# Side-chain swaps at an antibody interface with CyaY

A tryptophan on a β-strand, with its broad aromatic ring, was the most distinctive residue of this site on the iron-sulfur cluster assembly protein CyaY from Pseudomonas panipatensis. The binder was an antibody Fv. All structures and effects were computed, and none was measured in the laboratory.

Target sequence: MSTMSEARFHDLVDDLQRTVEDTFDDSDLDLDLENSGGVLTVRFANGSQLILSRQPALRQLWVAARSGGFHFDYDESGSLWVNDTTGEPLGALLSRATLEQAGEDVEFAGL

Starting Fv: VH: EVQLQQSGAELVKPGASVKLSCTASGFSFTGLVMHWVKQRPEQGLEWIGRIAFVRGITKYDPKFQGKATITADTSSNSAYLQLSSLTSEDTAVYYCSRQLQSSSKLYWGQGTLVTVSA VL: DIQMTQSPSSLSASLGGKVTITCKASQDLFDFLAWYQHKPGKGPRLLIHYADELEPGIPSRFSGSGSGRDYSFSISNLEPEDIATYYCLQIAFALTFGGGTKLEIK

Backbone model:
Amino acid sequence: MSTMSEARFHDLVDDLQRTVEDTFDDSDLDLDLENSGGVLTVRFANGSQLILSRQPALRQLWVAARSGGFHFDYDESGSLWVNDTTGEPLGALLSRATLEQAGEDVEFAGL
Amino acid sequence: EVQLQQSGAELVKPGASVKLSCTASGFSFTGLVMHWVKQRPEQGLEWIGRIAFVRGITKYDPKFQGKATITADTSSNSAYLQLSSLTSEDTAVYYCSRQLQSSSKLYWGQGTLVTVSA
Amino acid sequence: DIQMTQSPSSLSASLGGKVTITCKASQDLFDFLAWYQHKPGKGPRLLIHYADELEPGIPSRFSGSGSGRDYSFSISNLEPEDIATYYCLQIAFALTFGGGTKLEIK
Repeated sequence: MSTMSEARFHDLVDDLQRTVEDTFDDSDLDLDLENSGGVLTVRFANGSQLILSRQPALRQLWVAARSGGFHFDYDESGSLWVNDTTGEPLGALLSRATLEQAGEDVEFAGL
Repeated sequence: EVQLQQSGAELVKPGASVKLSCTASGFSFTGLVMHWVKQRPEQGLEWIGRIAFVRGITKYDPKFQGKATITADTSSNSAYLQLSSLTSEDTAVYYCSRQLQSSSKLYWGQGTLVTVSA
Repeated sequence: DIQMTQSPSSLSASLGGKVTITCKASQDLFDFLAWYQHKPGKGPRLLIHYADELEPGIPSRFSGSGSGRDYSFSISNLEPEDIATYYCLQIAFALTFGGGTKLEIK
């Protein structure tokens, strides 16, 4: 059972979304970013999307990529969001999705 | 190709517990998720919960918290659904369904009928 | 949390005809919506995934469309083997099924 408060959960998600936005802003990729209602939507040049949304009741980050939907738990000991099924760090998924959907290898530091 | 084989029909008394099994044959992936789904007579499909097969992490629909317990045994490629404190409301067909994580596809077992009768 | 409203609950149609079934979600599913065929004594069978992608081996007379919160499923050129119950399923979050549509062919 998670002991994380809802407020802390939202703070952590806000932080990761800011990191993702900053990373894409610093890239040369032709894309659109929208953050509305706590949902970050990235639209790539080919029309595909990468979406970072939240499930507060479960304290989970949800990431929708063309390849599928992925759920992440925050690992307090490692200070990382990790895939709840495989243990993959969030940054690794984001890099893989960006390569698949935009053709560029982008690193998401700290994620 | 992963195929799912579910355990046979169960006839049980109110108040008892039952444990259903679902065995995946072929192979097992780190990203394999096993879902359990309930269908009461003449009713629709209702998600119970799921387990990440290798990591053992579970999630449940709130309606089944305390009723259902999902476990897995990676050495036998099996997932289990235990239903406790059975009532007539638990009479249903129970399906297991496998999903490779990230996939938009679920593939289903044949179903197990559980009948709760005094 | 996610509400799925599938319509209609039952249909009767003629061989060779076309039927359309809809699902509405209470929030955006980002195309993580699938359609399943369910016949008595068998597990549900995947027909369409990711809103509009036909599963390999499924006839092209089955189709899906829609986005956001509103999704549609159609069967054209109806055949006797299409008698079944059809379900939409959202897989963006915890799984939620539509109420089902029972199809009969006269």

Numbering is sequential along each chain and follows no antibody scheme. Binder residues are marked VH or VL, and unmarked residues belong to the target.

In the starting design, VL F30, VL F32 and VL F93 surrounded the tryptophan, W62, while VL Y50 and VL E53 engaged R66. CDR-H3 lay against F70, and CDR-H2 covered the loop around T85. Each mutant was built on and compared with the current lead, initially this design.

## CDR-H3 and the VL aromatics

The mutant VH Q101→Y / VH S102→Y / VL F30→Y underperformed the current lead by a wide margin in silico. Both VH residues had rested on F70, with the glutamine also hydrogen bonding to N83, and VL F30 had covered I51 and W62. Two adjacent tyrosines may have crowded CDR-H3, but the mutant gave no reliable pose in which to check this.

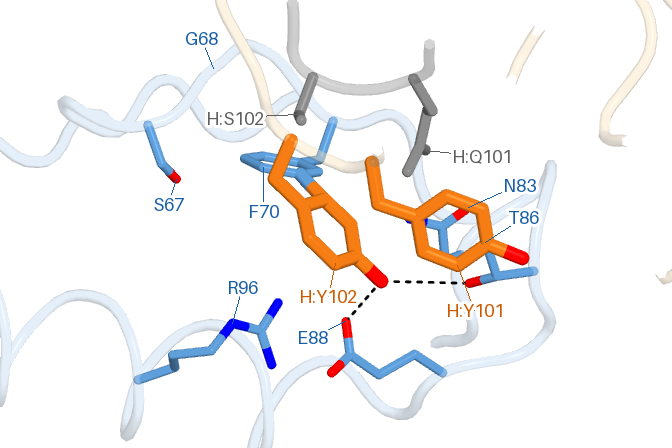
VH S102→Y / VH Q101→Y near target F70, N83 and R96, with old side chains in gray, new ones in orange and target residues in blue. The close-ups each come from a single predicted structure, whose polar contacts are dashed; the text follows the consensus of the predictions, so the two can differ.

VH S102→L / VH S103→L / VL F32→L was computed to be highly unfavorable. Leucines replaced two small polar residues beside F70 and S67, as well as a ring that had spanned W62, A64, G68 and G69. The Fv could not be placed with confidence, and no single swap could be blamed.

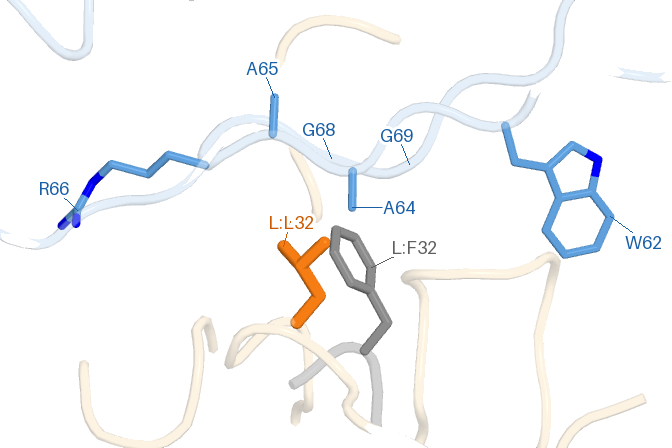
VL F32→L beside target W62, A64, G68 and G69.

VL F32→T / VL Y50→S / VL A94→T was predicted to be very harmful. It removed both the ring over W62 and A64 and the ring against R66, whereas VL A94 had only grazed Q55. Losing so much aromatic surface was a plausible cause, although the new pose was too uncertain to interpret.

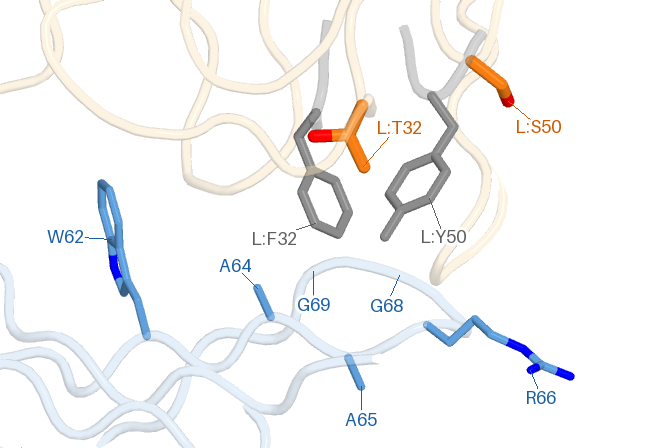
VL F32→T / VL Y50→S near target W62, A64 and R66.

## The surroundings of target R66 and H71

VL E53→D / VL F93→Y was predicted to be harmless but no improvement, and it was not retained. The shorter aspartate lost the salt bridge to R66, and the tyrosine left Q55 and W62 for a marginal contact with H71. New packing of VH K59 on Q60 and VL A94 on L58 may have offset these losses.

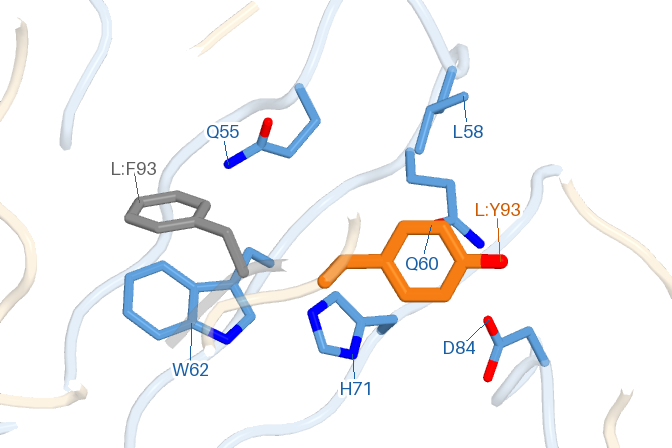
VL F93→Y among target Q55, W62 and H71.

With VH R55→S / VL F30→L / VL E53→P, the Fv underperformed severely in silico. The original residues had lain along T85 and T86, covered I51 and W62, and paired with R66, respectively. No dependable pose emerged. Disturbing three patches together may have been too much, and proline could also have distorted CDR-L2.

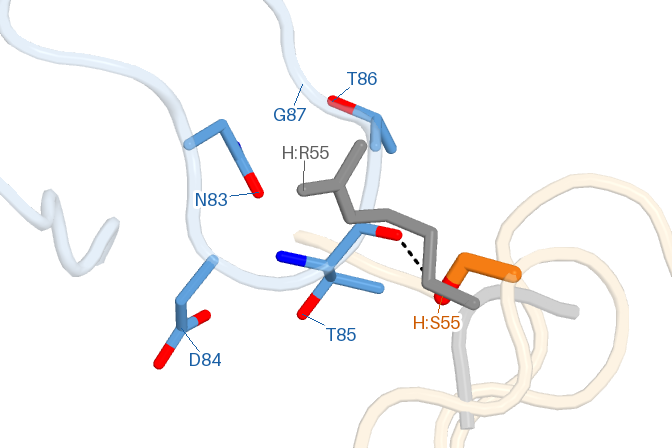
VH R55→S beside the target loop from D84 to G87.

VL F32→L / VL F93→D was computed to be favorable and became the current lead. The leucine kept A64 and G68, gave up W62 and G69, and reached R66. The aspartate lay against H71, where the phenylalanine had met Q55 and W62.

Contacts also shifted elsewhere. VH Q101 traded packing on T85 for a hydrogen bond to T86, VH S104 met S67, VL Y50 reached S48, and VL A92 stopped packing against W62. This suggested that removing two bulky rings let the Fv settle differently. The same leucine had appeared in an unfavorable mutant, so it did not decide the outcome alone.

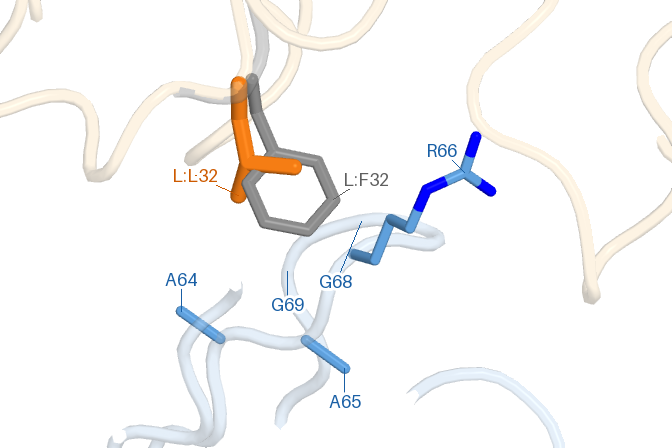
VL F32→L near target A64, R66 and G68, with the old binder laid onto the new pose.

## VH at the target T85 loop and R96 helix

VH I57→V / VH S102→Y greatly outperformed the current lead in silico, and both swaps were carried forward. The valine preserved the isoleucine's contact with T85. The serine had by now come to rest on R96, and the tyrosine extended that contact to F70, E88 and L93 while hydrogen bonding to T86 and E88. VH V54 gained packing on T86, and VH Q101 lost its hydrogen bond there.

A ring tipped with a hydroxyl suits such a mixed polar and nonpolar surface. The tyrosine was therefore the likelier contributor, though it was not tested alone.

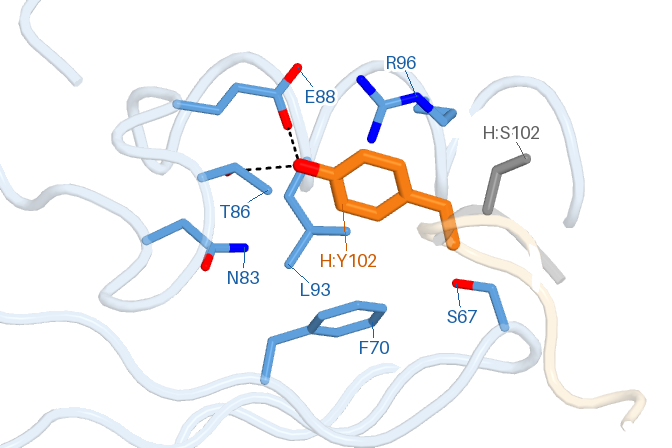
VH S102→Y among target F70, T86, E88, L93 and R96.

A strongly harmful effect was predicted for VH R55→N / VH S103→T / VL A92→I. The asparagine bonded to the T85 backbone but lost the arginine's packing on T86 and G87. The threonine, like the serine, only brushed S67. The isoleucine leaned on W62 without the alanine's backbone hydrogen bond, and neighboring VL D93 exchanged a hydrogen bond to Q55 for packing on H71. Shorter reach in CDR-H2 or added bulk in CDR-L3 could each have contributed.

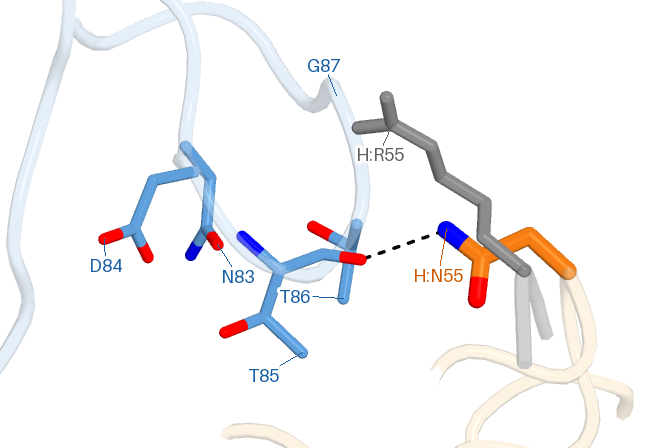
VH R55→N beside target T85, T86 and G87.

## The target strands around I51, A64 and G68

VH L100→D / VL F30→Y / VL I91→Y was predicted to be helpful, and this mutant took over as the current lead. VL Y30 kept the phenylalanine's contacts with I51, W62 and A64. VL Y91 settled onto G68, which the isoleucine had scarcely reached; glycine leaves the backbone open to a flat ring. Neither residue at VH position 100 made steady contact with the target.

VH R55 regained T85 and VH S104 bonded to the S67 backbone, while VH V54, VH V57 and VH Y102 lost packing on T86, T85 and F70, respectively. These mixed changes did not single out one swap.

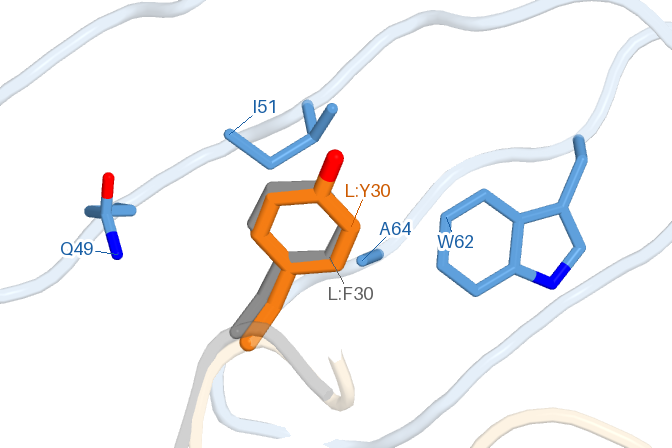
VL F30→Y over target I51, W62 and A64.

The combination VH S104→N / VL Y30→Q / VL Y91→W was computed to be strongly unfavorable. It altered the serine bonded to S67, put a flexible amide in place of the ring over I51, W62 and A64, and enlarged the ring at G68. Lost nonpolar packing and crowding were both possible, but there was no trustworthy pose to distinguish them.

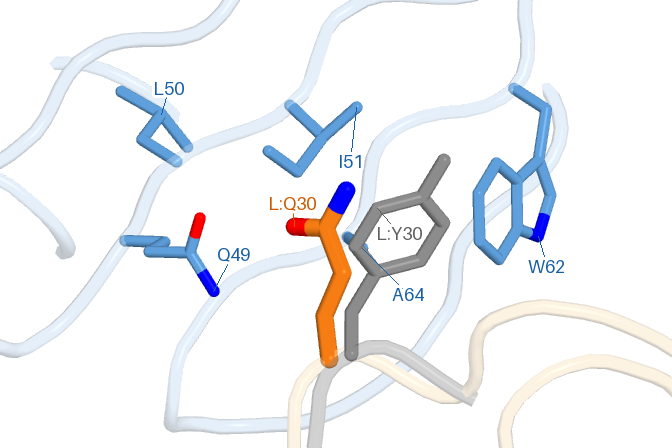
VL Y30→Q near target I51, W62 and A64, with the mutant laid onto the earlier design's pose.

In silico, VL L32→Q / VL A92→L underperformed the current lead substantially. The glutamine bonded to the backbone of A65 and G68 but no longer covered A64. The backbone hydrogen bond from VL position 92 moved from W62 to H71, and VL Y30 lost W62. New contacts of VL D93 with W62 and VH Y102 with S67 did not compensate. Both larger residues tried at VL position 92 had thus lost the W62 bond, suggesting that it needed a small side chain.

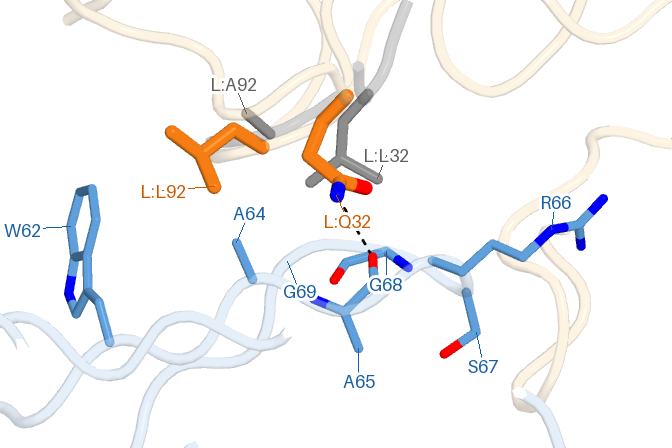
VL L32→Q / VL A92→L near target W62, A64, A65 and G68.

## The target R66–S67 loop and its neighbors

VH R50→H / VL Y50→Q / VL D93→E was predicted to be very harmful. The histidine remained at the fringe of T85, as the arginine had been. The glutamine kept contact with R66 and added hydrogen bonds to it, and the glutamate reached W62 as well as H71. VL L32, however, lost A64. The contacts explained the size of the decline poorly.

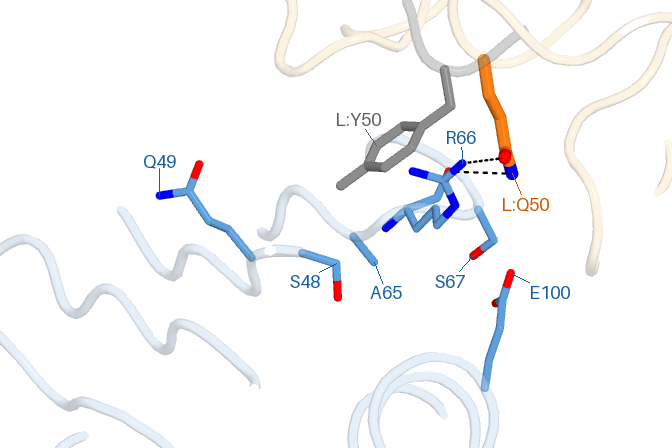
VL Y50→Q beside target S48, R66 and S67.

The pair VH Y102→W / VL Y50→P was computed to be highly unfavorable. The tryptophan kept R96, formed a backbone hydrogen bond to it and reached E88, while the proline still touched R66. No lost contact accounted for the result. Proline cannot offer an aromatic face to arginine and may have strained the loop, but its effect was not separated from the tryptophan's.

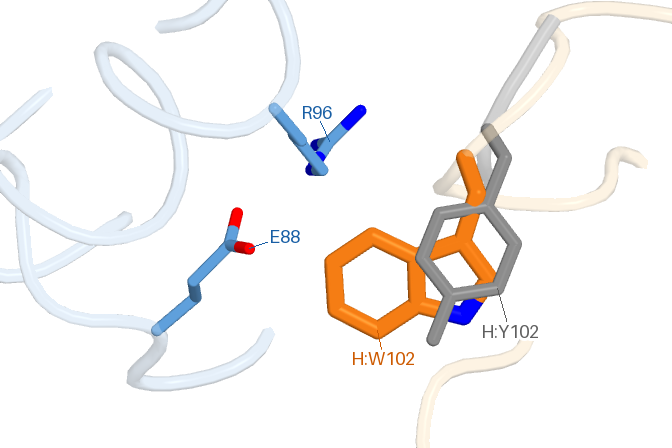
VH Y102→W beside target E88 and R96.

VH Q101→V / VH S103→L was computed to be neutral and was not carried forward. The valine, like the glutamine, made only glancing contacts. The leucine lay on G68 and F70 and formed a main-chain hydrogen bond with S67, while VH Y102 moved from R96 to S67 and E100. VH S104 lost its bond to S67 and VL Y30 lost A64, so gains and losses appeared to cancel.

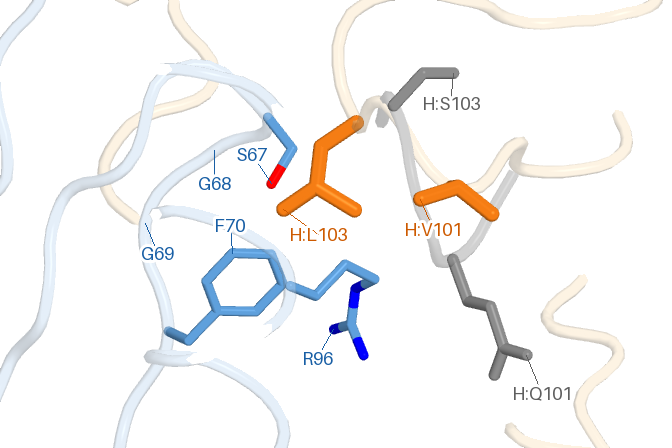
VH S103→L / VH Q101→V near target S67, G68, F70 and R96, with the old binder laid onto the new pose.

VH S104→H / VL Y50→W underperformed heavily in silico. The histidine spread over S67, G68 and F70 but lacked the serine's hydrogen bond to the S67 backbone. The tryptophan touched S48 as well as R66, and VL L32 again lost A64. The larger side chains may have lifted the Fv from its close fit against the strands.

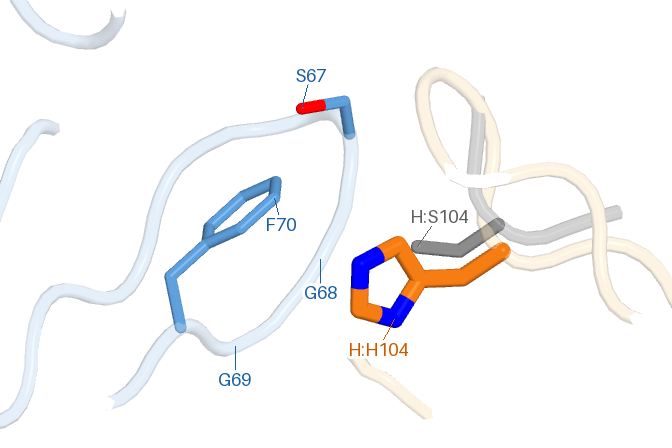
VH S104→H beside target S67, G68 and F70.

## The interface as a whole

The best design combined VH I57→V / VH L100→D / VH S102→Y with VL F30→Y / VL F32→L / VL I91→Y / VL F93→D. It far outperformed the starting Fv in silico, and its interface was predicted with confidence.

Final Fv: VH: EVQLQQSGAELVKPGASVKLSCTASGFSFTGLVMHWVKQRPEQGLEWIGRIAFVRGVTKYDPKFQGKATITADTSSNSAYLQLSSLTSEDTAVYYCSRQDQYSSKLYWGQGTLVTVSA VL: DIQMTQSPSSLSASLGGKVTITCKASQDLYDLLAWYQHKPGKGPRLLIHYADELEPGIPSRFSGSGSGRDYSFSISNLEPEDIATYYCLQYADALTFGGGTKLEIK

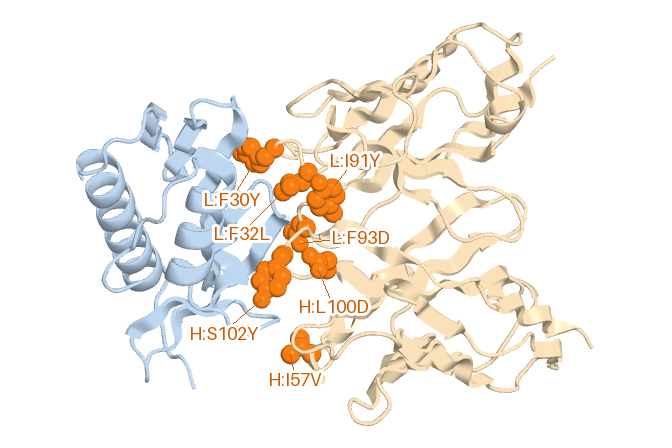
The final complex, with the target in pale blue, the binder in pale orange and side chains that differ from the start as orange spheres.

On the target's strands, the predictions favored an aromatic ring at VL position 30 over I51, W62 and A64, leucine at VL 32 against A64 and G68, and tyrosine at VL 91 on G68. Alanine at VL 92 kept the backbone bond to W62, and aspartate at VL 93 sat against H71. R66 was best served by tyrosine at VL 50, whereas its salt bridge to VL E53 appeared dispensable in one mutant.

In VH, the predictions favored a long arginine at position 55 along T85 to G87, tyrosine at 102 against R96, and a small hydrogen-bonding serine at 104 beside S67. VH positions 101 and 103 tolerated valine and leucine together.

Because the swaps came in groups, these preferences remained inferences. The predictions disfavored mutants that enlarged VL A92 or VH S104, shortened VH R55, replaced VL Y50, or put glutamine at VL 30 or VL 32. They favored preserving close nonpolar packing around A64 over adding hydrogen bonds or bulk at its expense.